# Mutating a minibinder against dual specificity protein phosphatase 23

The target is dual specificity protein phosphatase 23.

Target sequence: MPPVPPHNFSWVEPDLLAGMALPRLPAHYQYLYENGIRHLVTLTEHKPPYHDTCPGITFHRIRIQDFCPPSLEQIKTFLKIVEDATAKREGVAVHCLHGYGRTGTMLACYLVKSRRITGVDAIHEIRQLRHGSIETTEQEKAVIQFHHHIK

Starting binder sequence: GLQALRAELRQLSIAVEDGGPTPAEIPVIRRRLRRLKRVLEREARRYQRLARRSRSRERRSFYRDEHREYRAMVGTINFTLSYLPEIEEWHRQQ

Folding the sequences together gives this model.
């Protein structure tokens, strides 16, 4: 069976950072590995199926309840994973259930720091890149608050 | 209200996240998701109408935010419903 992209897979930073839905087939992990992903950041409350079948991908868990914002510490943990991976030129995929709420919130926080833009601008940008990103007012506030924290 | 509906959807989403439901559980989950979707779509339409008819800028903003949140939950249900057949296929291949 050939590698298959996870649902809703798309790059936010080419070859370095992608968002996606829950991976649930070995072919999804094969696709990630073949496309340079070496780190999987899981935001779901439970581990995705087959997460341990690809030893070339390091599994990172940052558990966030659905429809809830990440904490500041969870944002910092995510960004450190991405920064460390980028220093090694390794790709990162981040996911939740369908790849928009919790995933979009983390990706917006990445844009705030990496591109030095406001939370509002990052929310706008991620919604253009991944339509439907950031599902709740609490998630929007987390991105805005993160920007205020680091400026 | 919104919080009770979020809680119900969260529980159904967790059941699907946890490595997939058994074949016997799938029809029950599908039925509950479809029932919940109808409720959420009704609430989304209600807040859309309230936003369109409100004369207050503050009330319109509140109603639009509520509408967006109900639509997001409908989106989660649509994705979850599309995932259930893939779990069924996985069970058939076992």
């Amino acid at each position: 069976m050939p590698p298959v992209p996870p649902h809703n897979f798309s790059w936010v930073e080419p070859d370095l950072l992608a968002g996606m839905a829950l991976p649930r087939l070995p072919a999804h992990y094969q696709y990630l590995y073949e496309n340079g992903i070496r780190h999987l950041v899981t935001l779901t409350e439970h581990k995705p199926p087959y997460h341990d079948t690809c030893p070339g991908i390091t599994f990172h868990r940052i558990r966030i309840q659905d429809f809830c914002p990440p904490s500041l510490e969870q944002i910092k943990t995510f960004l450190k994973i991405v920064e460390d991976a980028t220093a090694k030129r390794e790709g990162v995929a981040v996911h939740c259930l369908h790849g928009y709420g919790r995933t979009g919130t983390m990706l917006a926080c990445y844009l705030v720091k990496s591109r030095r833009i406001t939370g509002v601008d990052a929310i706008h940008e991620i919604r253009q890149l991944r339509h439907g990103s950031i599902e709740t007012t609490e998630q929007e506030k987390a991105v805005i608050q993160f920007h205020h924290h680091i400026k | 209200g919104l919080q009770a509906l979020r809680a119900e959807l969260r529980q159904l989403s967790i059941a699907v996240e946890d490595g997939g439901p058994t074949p016997a559980e799938i029809p029950v989950i599908r039925r509950r998701l479809r029932r919940l979707k109808r409720v959420l779509e009704r609430e989304a339409r209600r807040y859309q109408r309230l936003a369109r008819r409100s004369r207050s800028r503050e009330r319109r903003s509140f109603y639009r935010d509520e509408h967006r949140e109900y639509r997001a939950m409908v989106g989660t249900i649509n994705f979850t419903l599309s995932y259930l057949p893939e779990i069924e296929e996985w069970h058939r291949q076992q």

Every complex described here is a model, and every binding outcome is predicted from it rather than measured.

## 1. S13A+E17D

This variant is computed to be unfavorable relative to the starting binder, which remains the working design. In the binder's first helix, S13 only grazes target D66 and L97, whereas E17 lies against target T44, hydrogen-bonds to the backbone of E45 and forms a salt bridge with R102. Aspartate keeps the charge but may lack the reach. The variant cannot be reliably placed on the target, so its contacts are unknown.

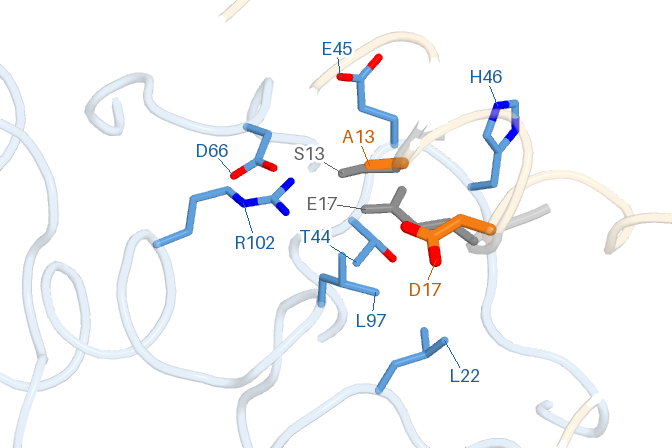
Binder mutations S13A+E17D laid onto the earlier design's pose near target T44, E45, D66, L97 and R102, with old side chains gray, new ones orange and target residues blue. Only one of the repeated predictions is pictured each time, with dashes for its possible hydrogen bonds; the text goes by what most predictions agree on, which may be fewer bonds.

## 2. D18E+F79S

The pair is computed to be unfavorable and is dropped. Binder D18, in a loop, touches target H46, while F79, in the third helix, nestles among target H7, A21, L97 and H98. No dependable binding arrangement emerges. Replacing a large aromatic ring with serine is the likelier cause, though D18E may contribute.

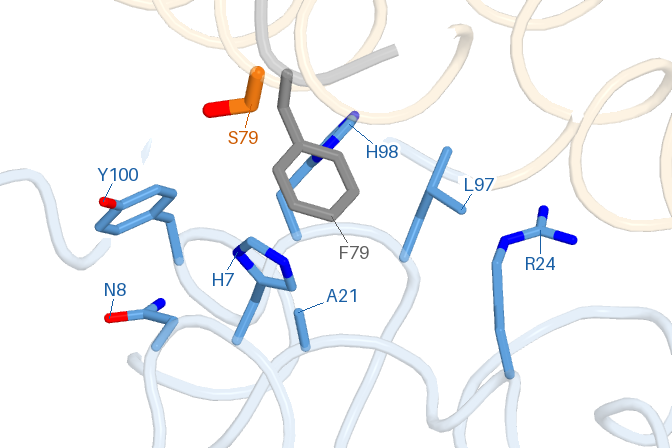
Binder mutation F79S with target H7, A21, L97 and H98.

## 3. R6A+F79W

These mutations are computed to be strongly unfavorable, and neither is kept. Alanine cannot make the first-helix salt bridge between binder R6 and target E138, and tryptophan may be too bulky for the space around target L97 and H98. The modelled placement is again uncertain, leaving both explanations open.

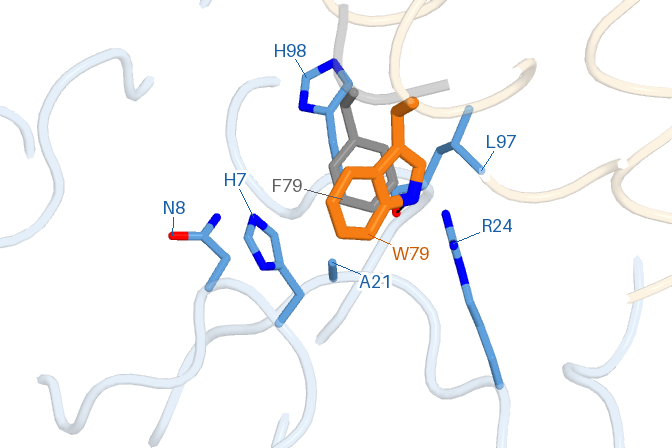
Binder mutation F79W with target H7, A21, L97 and H98.

## 4. R6Q+I14V

Computed to be favorable, this variant becomes the working design. Binder Q6 gives up the salt bridge to target E138 and rests against target F67, so that bridge appears dispensable. Further along the first helix, the smaller V14 keeps isoleucine's contact with target E45 but lets go of H46. The benefit cannot be assigned to either mutation alone.

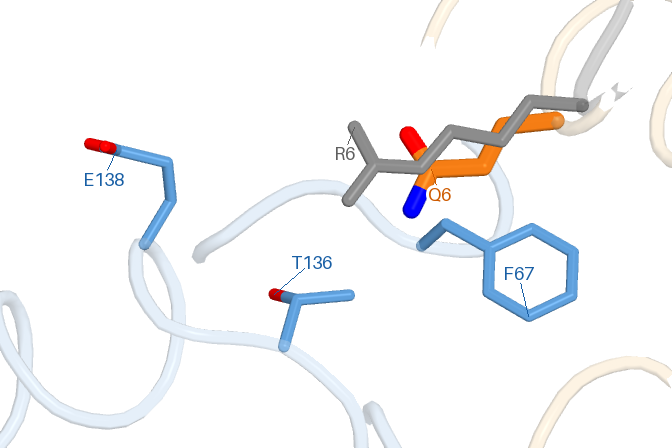
Binder mutation R6Q with target F67, T136 and E138.

## 5. E17V+F79A

This combination is computed to be highly unfavorable and is discarded. Valine lacks the carboxylate with which binder E17 engages target R102 and the E45 backbone. Alanine removes the ring that binder F79 sets against target H7, A21, L97 and H98. The variant finds no convincing position on the target, plausibly because two separate footholds are disturbed at once.

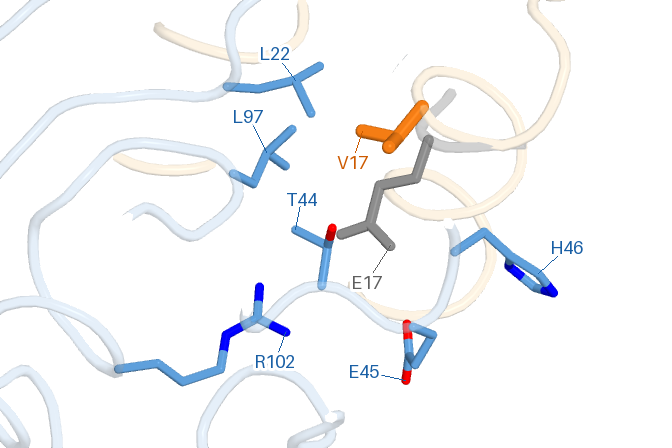
Binder mutation E17V with target T44, E45, H46 and R102.

## 6. G20K

G20K is computed to be strongly favorable and joins the working design. Neither glycine nor lysine at this binder loop position makes lasting contact with the target. Elsewhere, binder E17 gains a hydrogen bond to the backbone of target H46, and binder T76 loses its packing against target H98. Lysine is less flexible in its backbone than glycine and may steady the loop just beyond E17, but the contacts do not establish this.

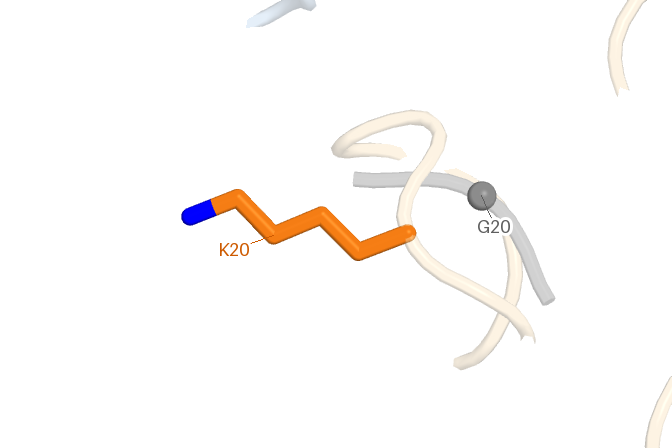
Binder mutation G20K, with no target residue near enough to be drawn.

## 7. L9T

Here the change is computed to be very unfavorable, so L9 stays. Both leucine and threonine reach target F67 from the first helix, but threonine is shorter, more polar and less suited to helices. It probably supports the aromatic ring less well, and the effect seems to spread: binder V14 leaves target E45, binder E17 loses its hydrogen bond to target H46, and binder F79 leaves target H7.

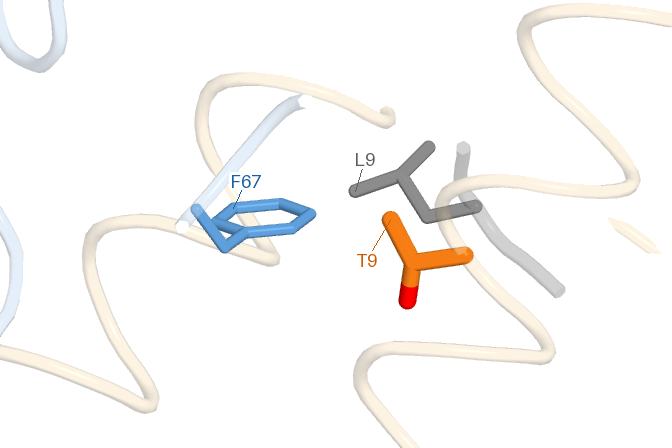
Binder mutation L9T with target F67.

## 8. V14E+E17D

Together these are computed to be strongly unfavorable, and the working design stands. Binder V14 sits against target E45, whereas E14 merely brushes target R63 and Q65, perhaps repelled by its acidic former partner. Binder D17 still touches target T44 but loses glutamate's hydrogen bonds to the E45 and H46 backbone, as might be expected of a shorter side chain. Binder T76 also shifts from target F67 to H98.

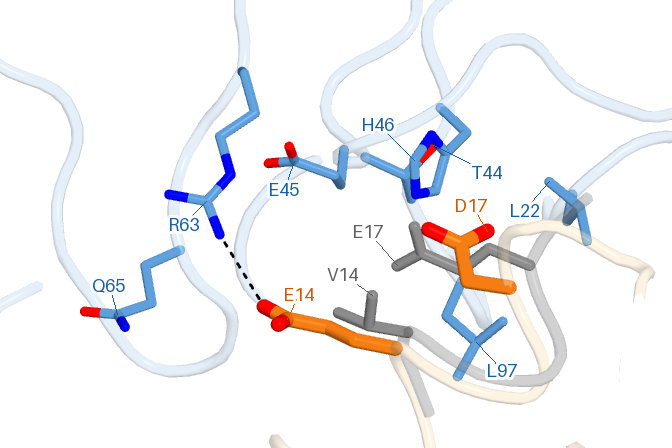
Binder mutations V14E+E17D with target T44, E45, H46, R63 and Q65.

## 9. D18S+F79A

The variant is computed to be markedly unfavorable and is set aside. Binder S18 settles against target H46, which D18 now only skims. Binder A79, however, retains just target H98, losing the ring's contacts with H7, A21, R24 and L97. Binder E17 gains a salt bridge to target R102 but loses its H46 hydrogen bond. The missing ring is the most plausible cause, although it is not tested alone.

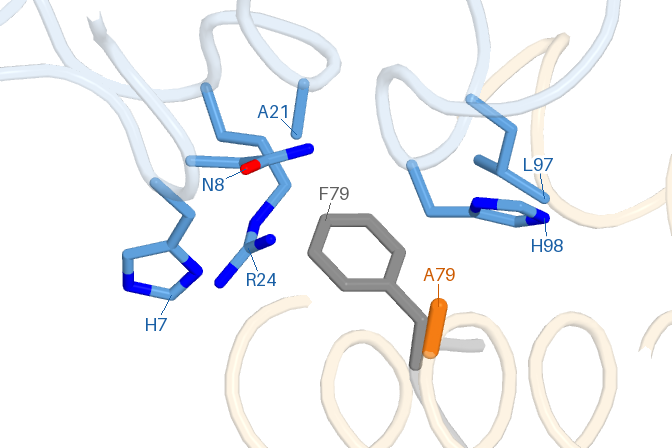
Binder mutation F79A with target H7, A21, R24, L97 and H98.

## 10. T80V+S82D

This third-helix pair is computed to be favorable and is carried forward. Binder S82 hardly reaches target R24, but D82 forms a salt bridge with it. V80, like the threonine it replaces, only grazes target L97, with a methyl group in place of the hydroxyl. Binder F79 adds a contact with target L22, while binder T76 loses one with target F67. The charge pairing is an appealing explanation, but valine may share the credit.

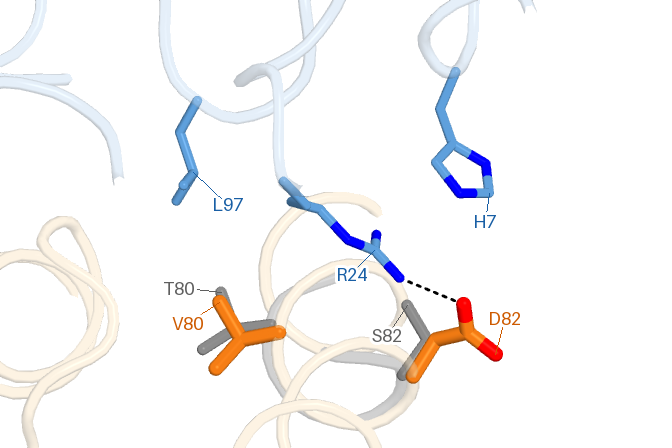
Binder mutations T80V+S82D with target H7, R24 and L97.

## 11. E69N+T76Y

These third-helix mutations are computed to be highly unfavorable, and both are rejected. Binder E69 lies against target T136 and hydrogen-bonds to the backbone and side chain of T137, whereas the shorter, neutral N69 makes only glancing contact with E135 and T137. Binder Y76 hydrogen-bonds to target D66 and presses against D66, F67, L97 and H98, which T76 only skirts. Meanwhile binder E17 loses target H46 and approaches the like-charged D66. The tyrosine may be wedging the binder out of place, or may simply fail to make up for E69.

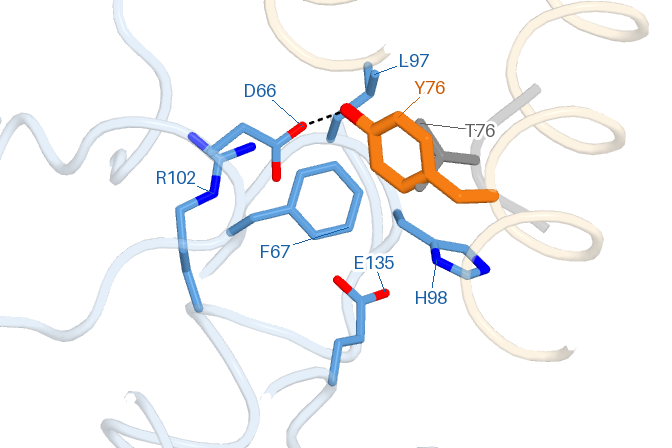
Binder mutation T76Y with target D66, F67, L97 and H98.

## 12. R68F

On its own, R68F is computed to be unfavorable, so the arginine remains. From the third helix, binder R68 forms a salt bridge with target E140 and lies along target R127 despite their shared charge. Phenylalanine gives up both to touch target E135, and binder F79 loses target H7. This charged patch seems better served by a side chain that can pair with E140.

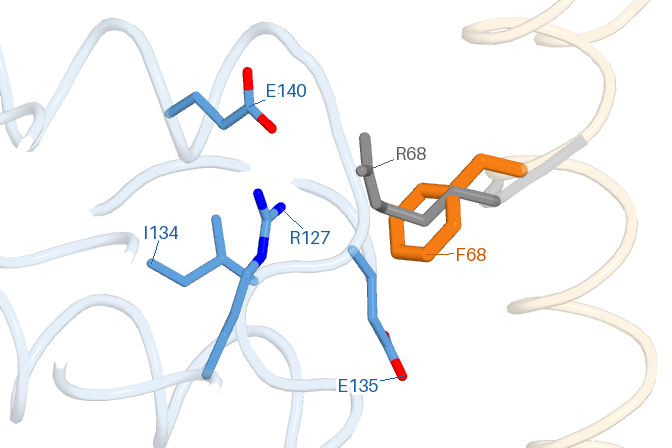
Binder mutation R68F with target R127, E135 and E140.

## 13. A72N

Asparagine at this third-helix position is computed to be unfavorable and is not adopted. Binder N72 keeps alanine's contact with target E135 and adds a hydrogen bond to its backbone, while binder R68 stops lying against target R127. The contacts do not clearly explain the result. The new bond may not repay asparagine's extra bulk and weaker preference for helices.

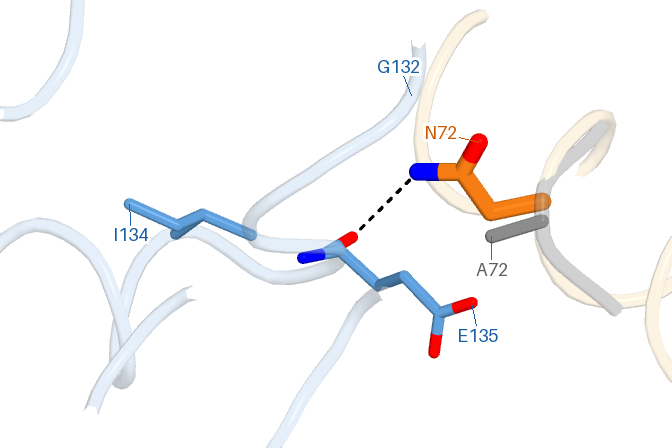
Binder mutation A72N with target G132, I134 and E135.

## 14. V80S

The mutation is computed to be strongly unfavorable, and V80 is retained. Both side chains make only marginal contact with target L97, so direct contacts explain little. Binder T76 gains a hydrogen bond to target H98, while binder E17 exchanges its hold on target H46 for the R102 salt bridge. The branched shape shared by valine and the earlier threonine may support local packing that serine cannot.

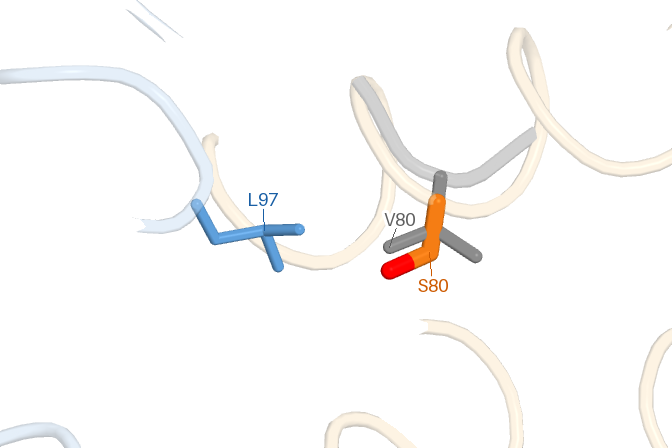
Binder mutation V80S with target L97.

## 15. L9E+E17G

This variant is computed to be very unfavorable and is not kept. L9E puts a charge where the binder meets the hydrophobic ring of target F67. E17G removes the side chain that lies along target T44, E45 and H46 and hydrogen-bonds to that loop's backbone. Either could explain why no reliable complex is predicted.

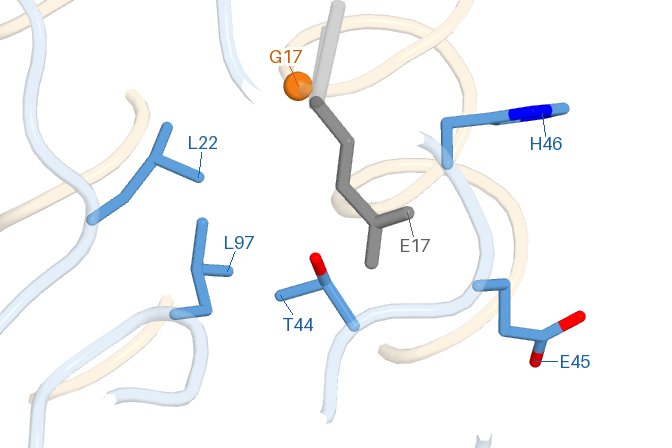
Binder mutation E17G laid onto the earlier design's pose, with target T44, E45 and H46.

## What the predictions favor

The best design overall is variant 10, carrying R6Q+I14V+G20K+T80V+S82D. It is computed to be far more favorable than the starting binder, and its interface is modelled with confidence.

Final binder sequence: GLQALQAELRQLSVAVEDGKPTPAEIPVIRRRLRRLKRVLEREARRYQRLARRSRSRERRSFYRDEHREYRAMVGTINFVLDYLPEIEEWHRQQ

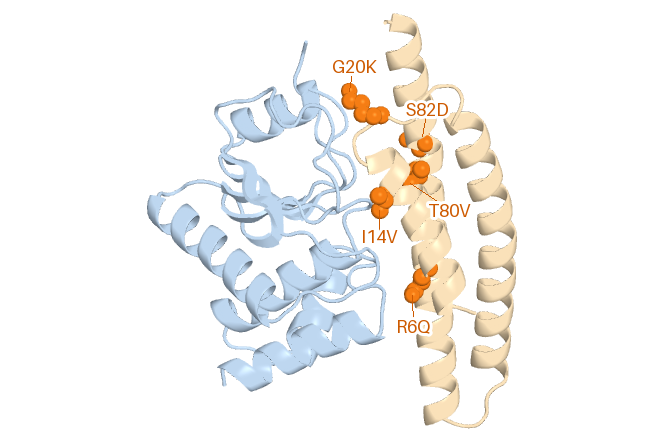
The final complex, with the target pale blue, the binder pale orange and side chains that differ from the start shown as orange spheres.

The predictions favor nonpolar packing at two sites. Target F67 is met by binder L9, with Q6 and M73 alongside. The patch formed by target H7, A21, L22, R24, L97 and H98 takes binder F79, with Y83 beside it. Every variant with a smaller or larger residue at binder position 79 fares worse, though each carries a second mutation.

Around these sites, the models favor long polar side chains that reach the target's backbone: binder E17 to E45 and H46, binder E69 to T137, and the unvaried binder R10 to D66. The evidence for E17 and E69 also comes only from paired mutations. Opposite charges suit target R24, met by binder D82 and E86, and target E140, met by binder R68. Among the residues tried, the predictions prefer valine at binder positions 14 and 80, alanine at 72 and lysine at 20, although that lysine has no stable target contact.

They argue against a polar residue at binder position 9, an acid at 14, shorter side chains at 17 or 69, phenylalanine at 68 and serine at 80. Extra contacts alone are a poor guide, since the variants carrying Y76 and N72 each add a hydrogen bond and are still computed to be unfavorable.